User: A glutamate sits beside a hydrophobic patch on my target, a PIN domain from Moraxella. How does this nanobody meet it?

Target: MAYLLDTHIVLWLNYEPHKITYELEQILLNKNHKIYFSSVNIWEVAIKSKLDKLDIVGANPKGLYDDLLDGGYDELAVLSKHCIQ

Starting nanobody: QVQLVESGGGLVQAGGSLRLACIASGRTRILKFMAWFRQAPGKEREFVAAITWLAGTTYYGESVKGRFTISRDNAKNTVYLQMNRLKPEDTAVYFCAARKNLRGISLGPEEFDFWGQGTQVTVSS

Predicted structure:
């Protein structure tokens, strides 16, 4: 199974772990699942940070990216065809 | 850069209780699992208990199930091991360990990235 994390989930994983449910944790724990984040996640955080609308203390796009790679999540390259679907 | 410091070890009579603590410091945001292992002289490190940092799911080694309880305080970056009904066979150095990768439920010592220095627990008859 392959999963693409949305932006608020990647923020929860790294800055608000108490928001992660048991069910979501079980999905993340299963190593037969391929867990991805995307440049869209990072871009959305960067835009919110620039507009001063990022509500999580200490969160920033560079720190989030580094933490996701350290956590063993794979970055999914976004192609134009992925955006059209 | 994560440091783990154990405390609470000591000498206790069989049947007694001890509570170990492990305080994490540094870049603790990346931690996803914390665990206790133990090692008696001449033996390999043995898994004791683990807890996930996200949802708090717990795992126990068969020899301690029902007697030991792992818990956490995320605000203090601390994991505890409550050890009840201690036996001489529980005598060991107890190590705190942490893992930054959440993938998989394999909990061997090779899966853990950060280790404390250990705290001695001695159970006398």

Expert: That glutamate, target E25, hydrogen-bonds with binder T52, T57 and the A55 backbone in CDR2. Binder L54 rests against target L13, P17 and I20, while binder F33 and L102 meet target L29. CDR1 arginines pair with target D67 and D70. Every structure and binding outcome here is computed, not measured. Each round edits the parent sequence, the best binder so far.

User: Does R27→N + T52→Y + K100→Y reduce affinity?

Expert: Yes, predicted affinity falls sharply, and no reliable pose emerges. Asparagine cannot reproduce binder R27's salt bridges to target D67 and D70, and binder Y52 may crowd target E25.

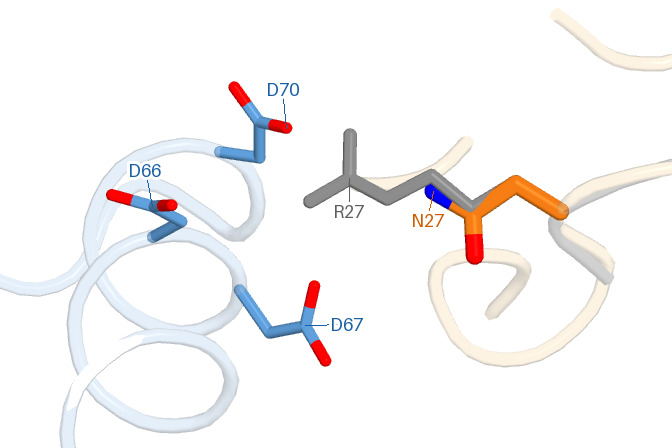
R27→N overlaid on the parent's pose near target D66, D67 and D70, with the old side chain gray, the new orange and target residues blue. These views use one predicted model apiece and draw its polar contacts as dashes; the text follows the consensus of the predictions, so the two can differ.

User: Is the R29→K + L54→I variant going to bind worse?

Expert: Yes, it is predicted to. Lysine only grazes target Y15 and D67, losing arginine's salt bridge to the latter. Isoleucine keeps target P17 and I20 but misses L13, perhaps because it branches closer to the backbone.

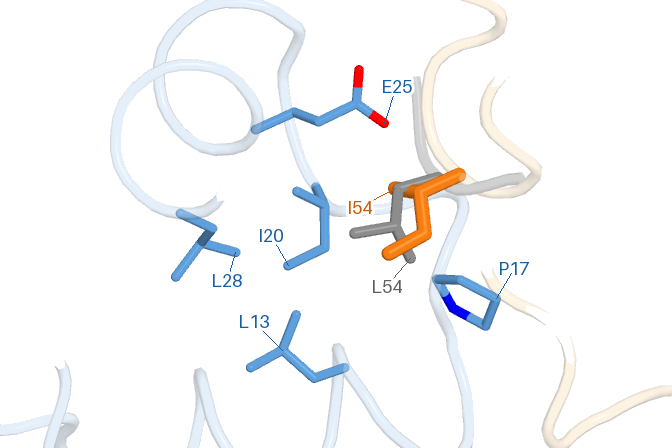
L54→I beside target L13, P17 and I20.

User: Does Y59→D + L102→K strengthen the binder's hold?

Expert: No, modelled binding weakens, with an uncertain pose. Both original residues lie by target L29, so the new charges probably suit that greasy surface poorly.

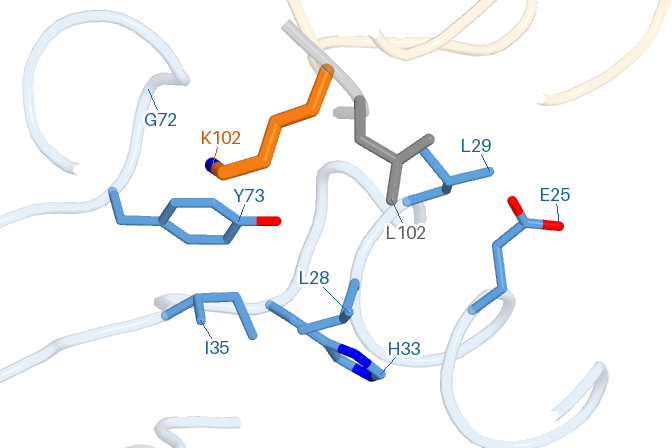
L102→K beside target L28, L29 and Y73.

User: F33→L + L54→I + L102→R: good or bad for binding?

Expert: Bad; predicted binding drops. Without a dependable pose I can only infer a cause, but arginine again puts charge where leucine meets target L28 and L29.

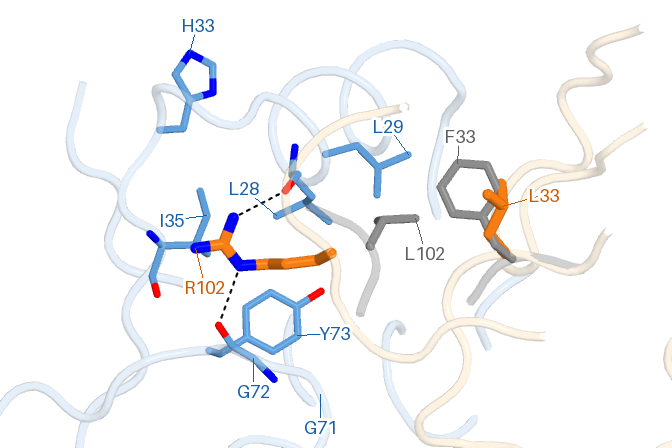
L102→R and F33→L near target L28, L29 and Y73.

User: With R29→I + G104→E, is binding tightened or loosened?

Expert: Loosened, by the prediction. Isoleucine lies against target Y15 and P17 but cannot form a salt bridge with D67. Glutamate finds no lasting partner, and glycine's backbone hydrogen bond to target L29 disappears.

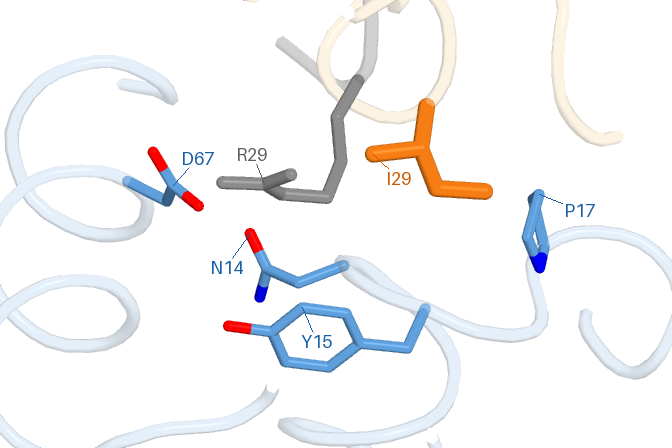
R29→I beside target Y15, P17 and D67.

User: Would L54→N + A55→W be a gain or a loss?

Expert: A predicted loss. Both new residues hydrogen-bond to the target backbone, and tryptophan spreads over target T21, Y22 and E25. That apparently cannot repay losing leucine's hydrophobic contacts and binder G104's backbone bond.

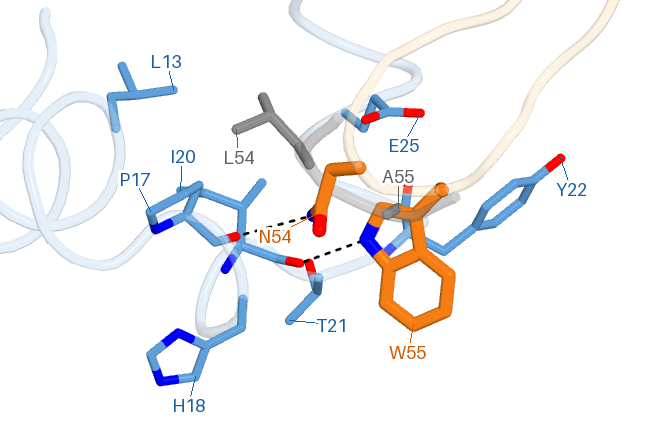
A55→W and L54→N near target P17, I20, Y22 and E25.

User: Does T52→V + A55→L reduce affinity?

Expert: Yes, computed affinity decreases, although leucine adds contact with target I20 and Y22. Valine resembles threonine in shape but lacks the hydroxyl that bonds to target E25, a plausible cause.

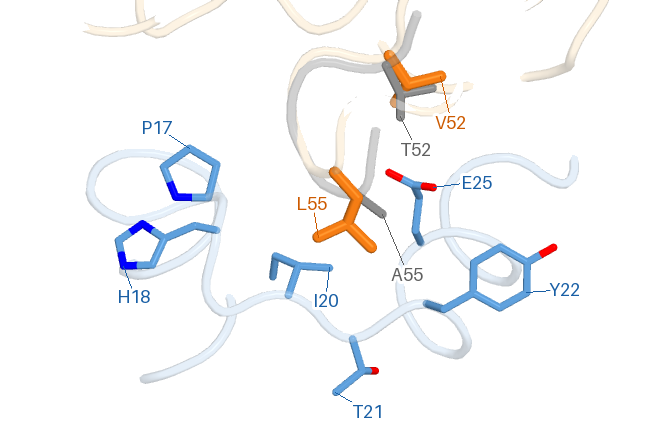
A55→L and T52→V near target I20, Y22 and E25.

User: Is L54→F + G104→Y going to bind worse?

Expert: No, about equally in the prediction, so the parent sequence stays. Phenylalanine keeps target L13, P17 and I20, suggesting room for a ring. Tyrosine loses glycine's backbone bond, while binder K32 gains contact with target Y73.

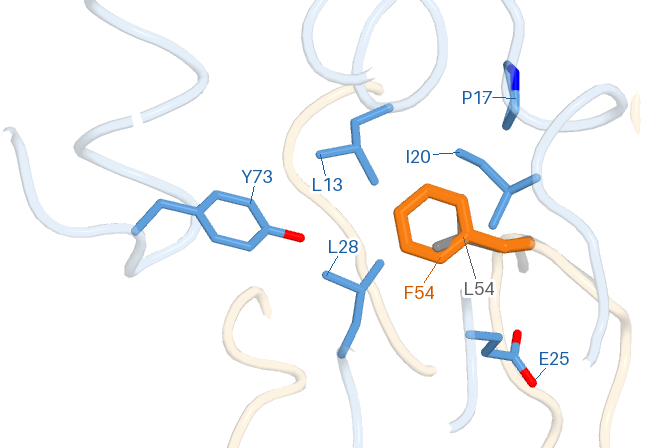
L54→F beside target L13, P17 and I20.

User: Does A55→D + L102→I strengthen the hold?

Expert: No, predicted binding gets weaker, and the pose is unresolved. Aspartate would sit beside target E25, so charge repulsion is a reasonable suspect.

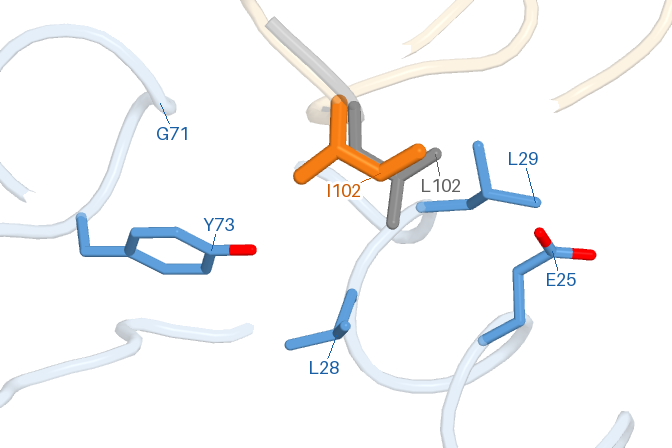
L102→I near target L28, L29 and Y73.

User: T52→K + G104→W: good or bad for binding?

Expert: Bad; modelled binding drops steeply, leaving no trustworthy pose. Lysine complements target E25 in charge but may be too long to replace threonine. Tryptophan may disturb glycine's backbone pairing with target L29.

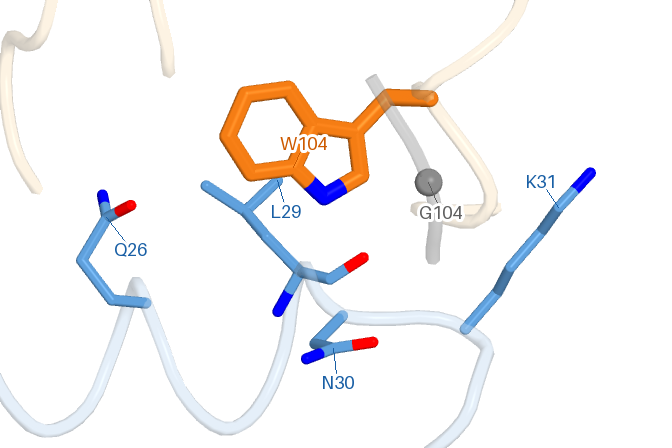
G104→W overlaid on the parent's pose near target Q26, L29, N30 and K31.

User: With F33→W + L102→I, is binding tightened or loosened?

Expert: Tightened, as modelled, and both edits enter the parent sequence. Tryptophan keeps contact with target L29. Isoleucine retains target L28 and L29, adds Y73 and pairs backbones with G71. Binder K100 also gains a salt bridge to target D70, suggesting that CDR3 seats better.

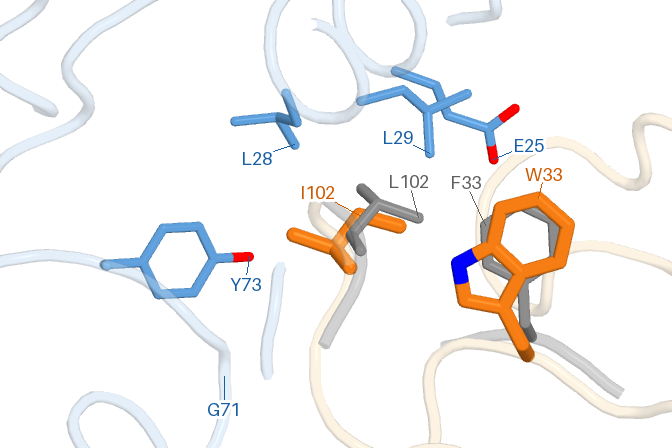
L102→I and F33→W near target L28, L29, G71 and Y73.

User: Would R29→K + T52→Y be a gain or a loss?

Expert: A large predicted loss, with no settled pose. Tyrosine may be too bulky beside target E25, and lysine may weaken the pairing that arginine makes with target D67.

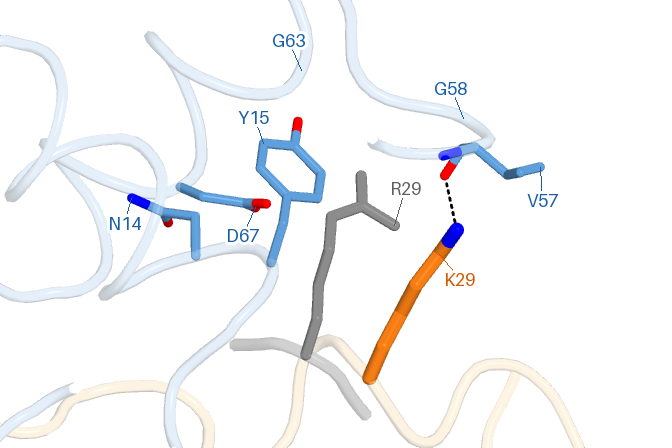
R29→K near target N14, Y15 and D67.

User: Does I30→L + S106→D reduce affinity?

Expert: No, predicted affinity is about steady, and neither edit is kept. Leucine meets target D67 as isoleucine does, and binder position 106 stays unengaged. Binder R27 loses its bridge to target D70 at little apparent cost.

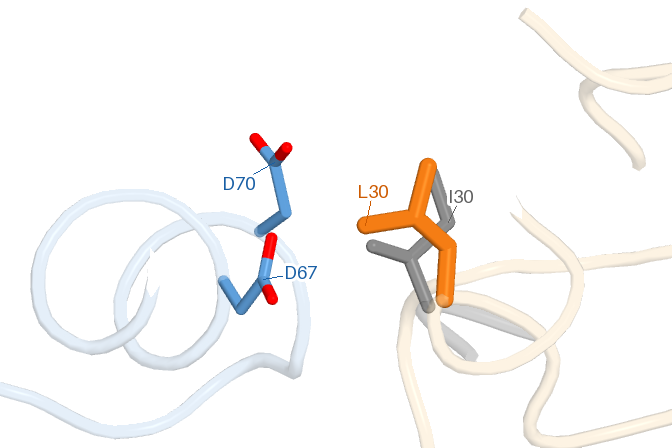
I30→L beside target D67 and D70.

User: Is K32→F + N101→H going to bind worse?

Expert: Yes, far worse by prediction. Phenylalanine only brushes the target, as lysine does, and histidine settles against target G71. Binder K100 loses its bridge to target D70, which, with one positive charge removed, may contribute.

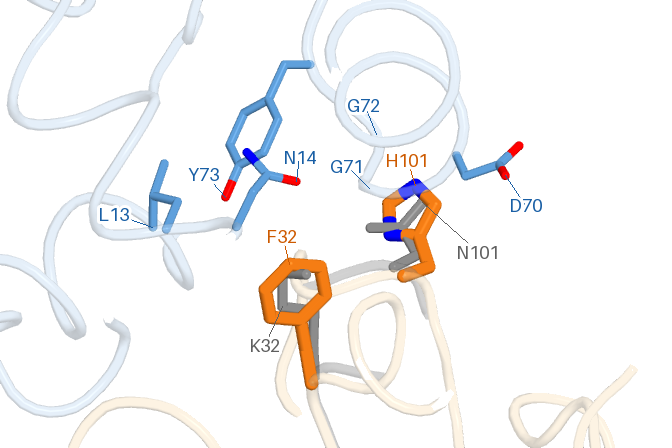
N101→H and K32→F near target L13, D70 and G71.

User: Does K32→D + W33→L strengthen the hold?

Expert: No, expected binding is much weaker, and the placement is unreliable. Aspartate reverses a charge in the loop facing target D67 and D70, which may repel it. Leucine's share in the loss is unclear.

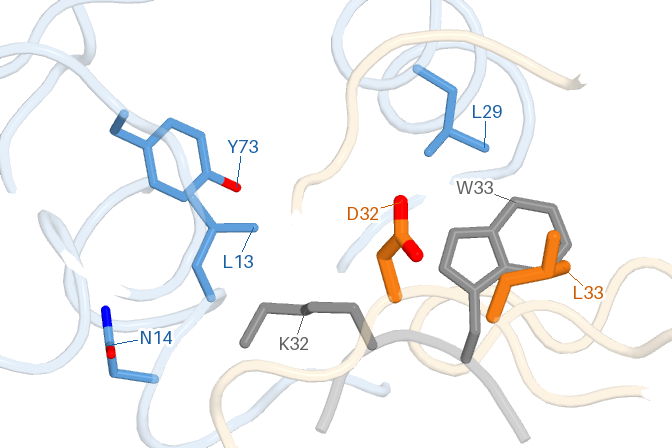
K32→D and W33→L near target L13, N14, L29 and Y73.

User: M34→S + I105→F + L107→F: good or bad for binding?

Expert: Good; predicted affinity rises, and all three join the parent sequence. Binder F105 presses against target L29, which isoleucine only skims, and binder T57 gains hydrogen bonds to target E25 and Q26. The ring's extra coverage may explain the gain, though binder positions 34 and 107, lacking stable target contacts, could act indirectly.

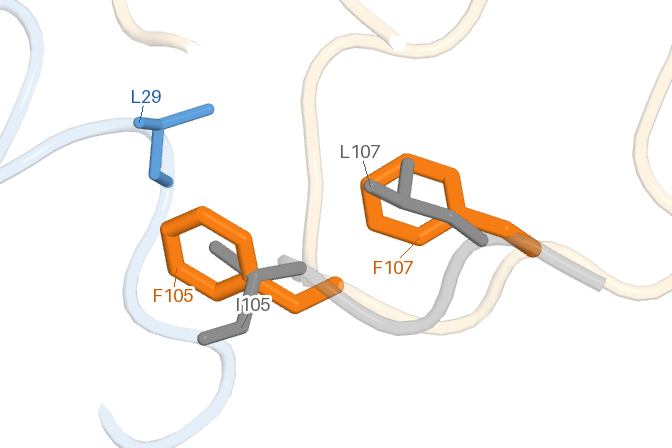
I105→F and L107→F with target L29.

User: With I30→L + W33→I, is binding tightened or loosened?

Expert: Tightened, the prediction says, so both are kept. Leucine makes fuller contact with target D67, while isoleucine largely withdraws from target L29. Binder L54, T57 and R103 gain contacts with target E25, Y22 and L28 respectively, though T57 loses its newest bonds. The smaller residue may let the loops resettle, but the contacts give no clear explanation.

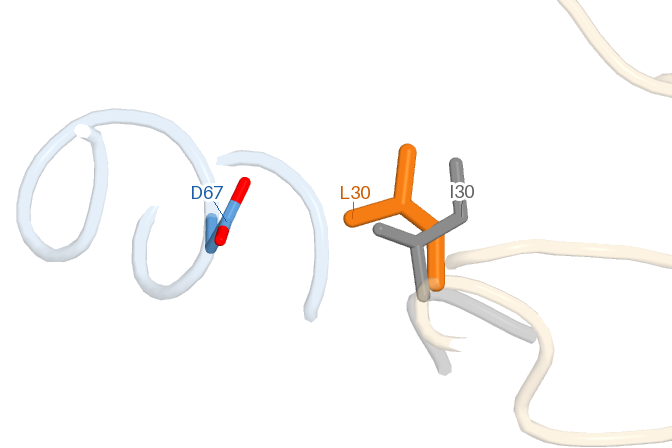
I30→L beside target D67.

User: Which design comes out best overall?

Expert: That last one, predicted to bind far better than the start, with a confidently modelled interface. It carries I30→L + F33→I + M34→S + L102→I + I105→F + L107→F.

Final sequence: QVQLVESGGGLVQAGGSLRLACIASGRTRLLKISAWFRQAPGKEREFVAAITWLAGTTYYGESVKGRFTISRDNAKNTVYLQMNRLKPEDTAVYFCAARKNIRGFSFGPEEFDFWGQGTQVTVSS

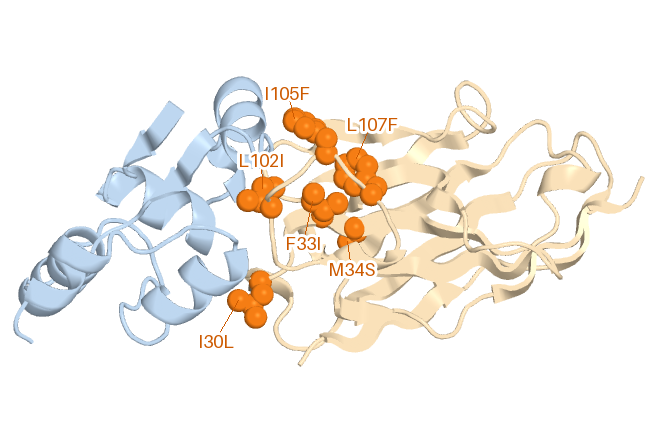
The final complex, target pale blue and binder pale orange, with side chains changed from the start as orange spheres.

User: So what does this target want from a binder?

Expert: Since edits come in groups, individual preferences are inferences. The predictions favor hydrophobic cover for target L28, L29 and Y73, supplied by binder I102 and F105, with backbone hydrogen bonds from binder I102 and G104. They also favor leucine, or perhaps phenylalanine, at binder 54 against target L13, P17 and I20.

Around target E25, they favor compact hydrogen-bond donors: binder T52 and T57, with a small A55 offering its backbone. Facing target D67 and D70, they favor keeping binder R27, R29 and K100 as positive partners. Binder position 33 accepts an aromatic or isoleucine, while leucine there appears only in losing combinations.

They disfavor charge at binder 102, acid at 32 or 55, a polar residue at 54, and added bulk or loss of the hydroxyl at 52.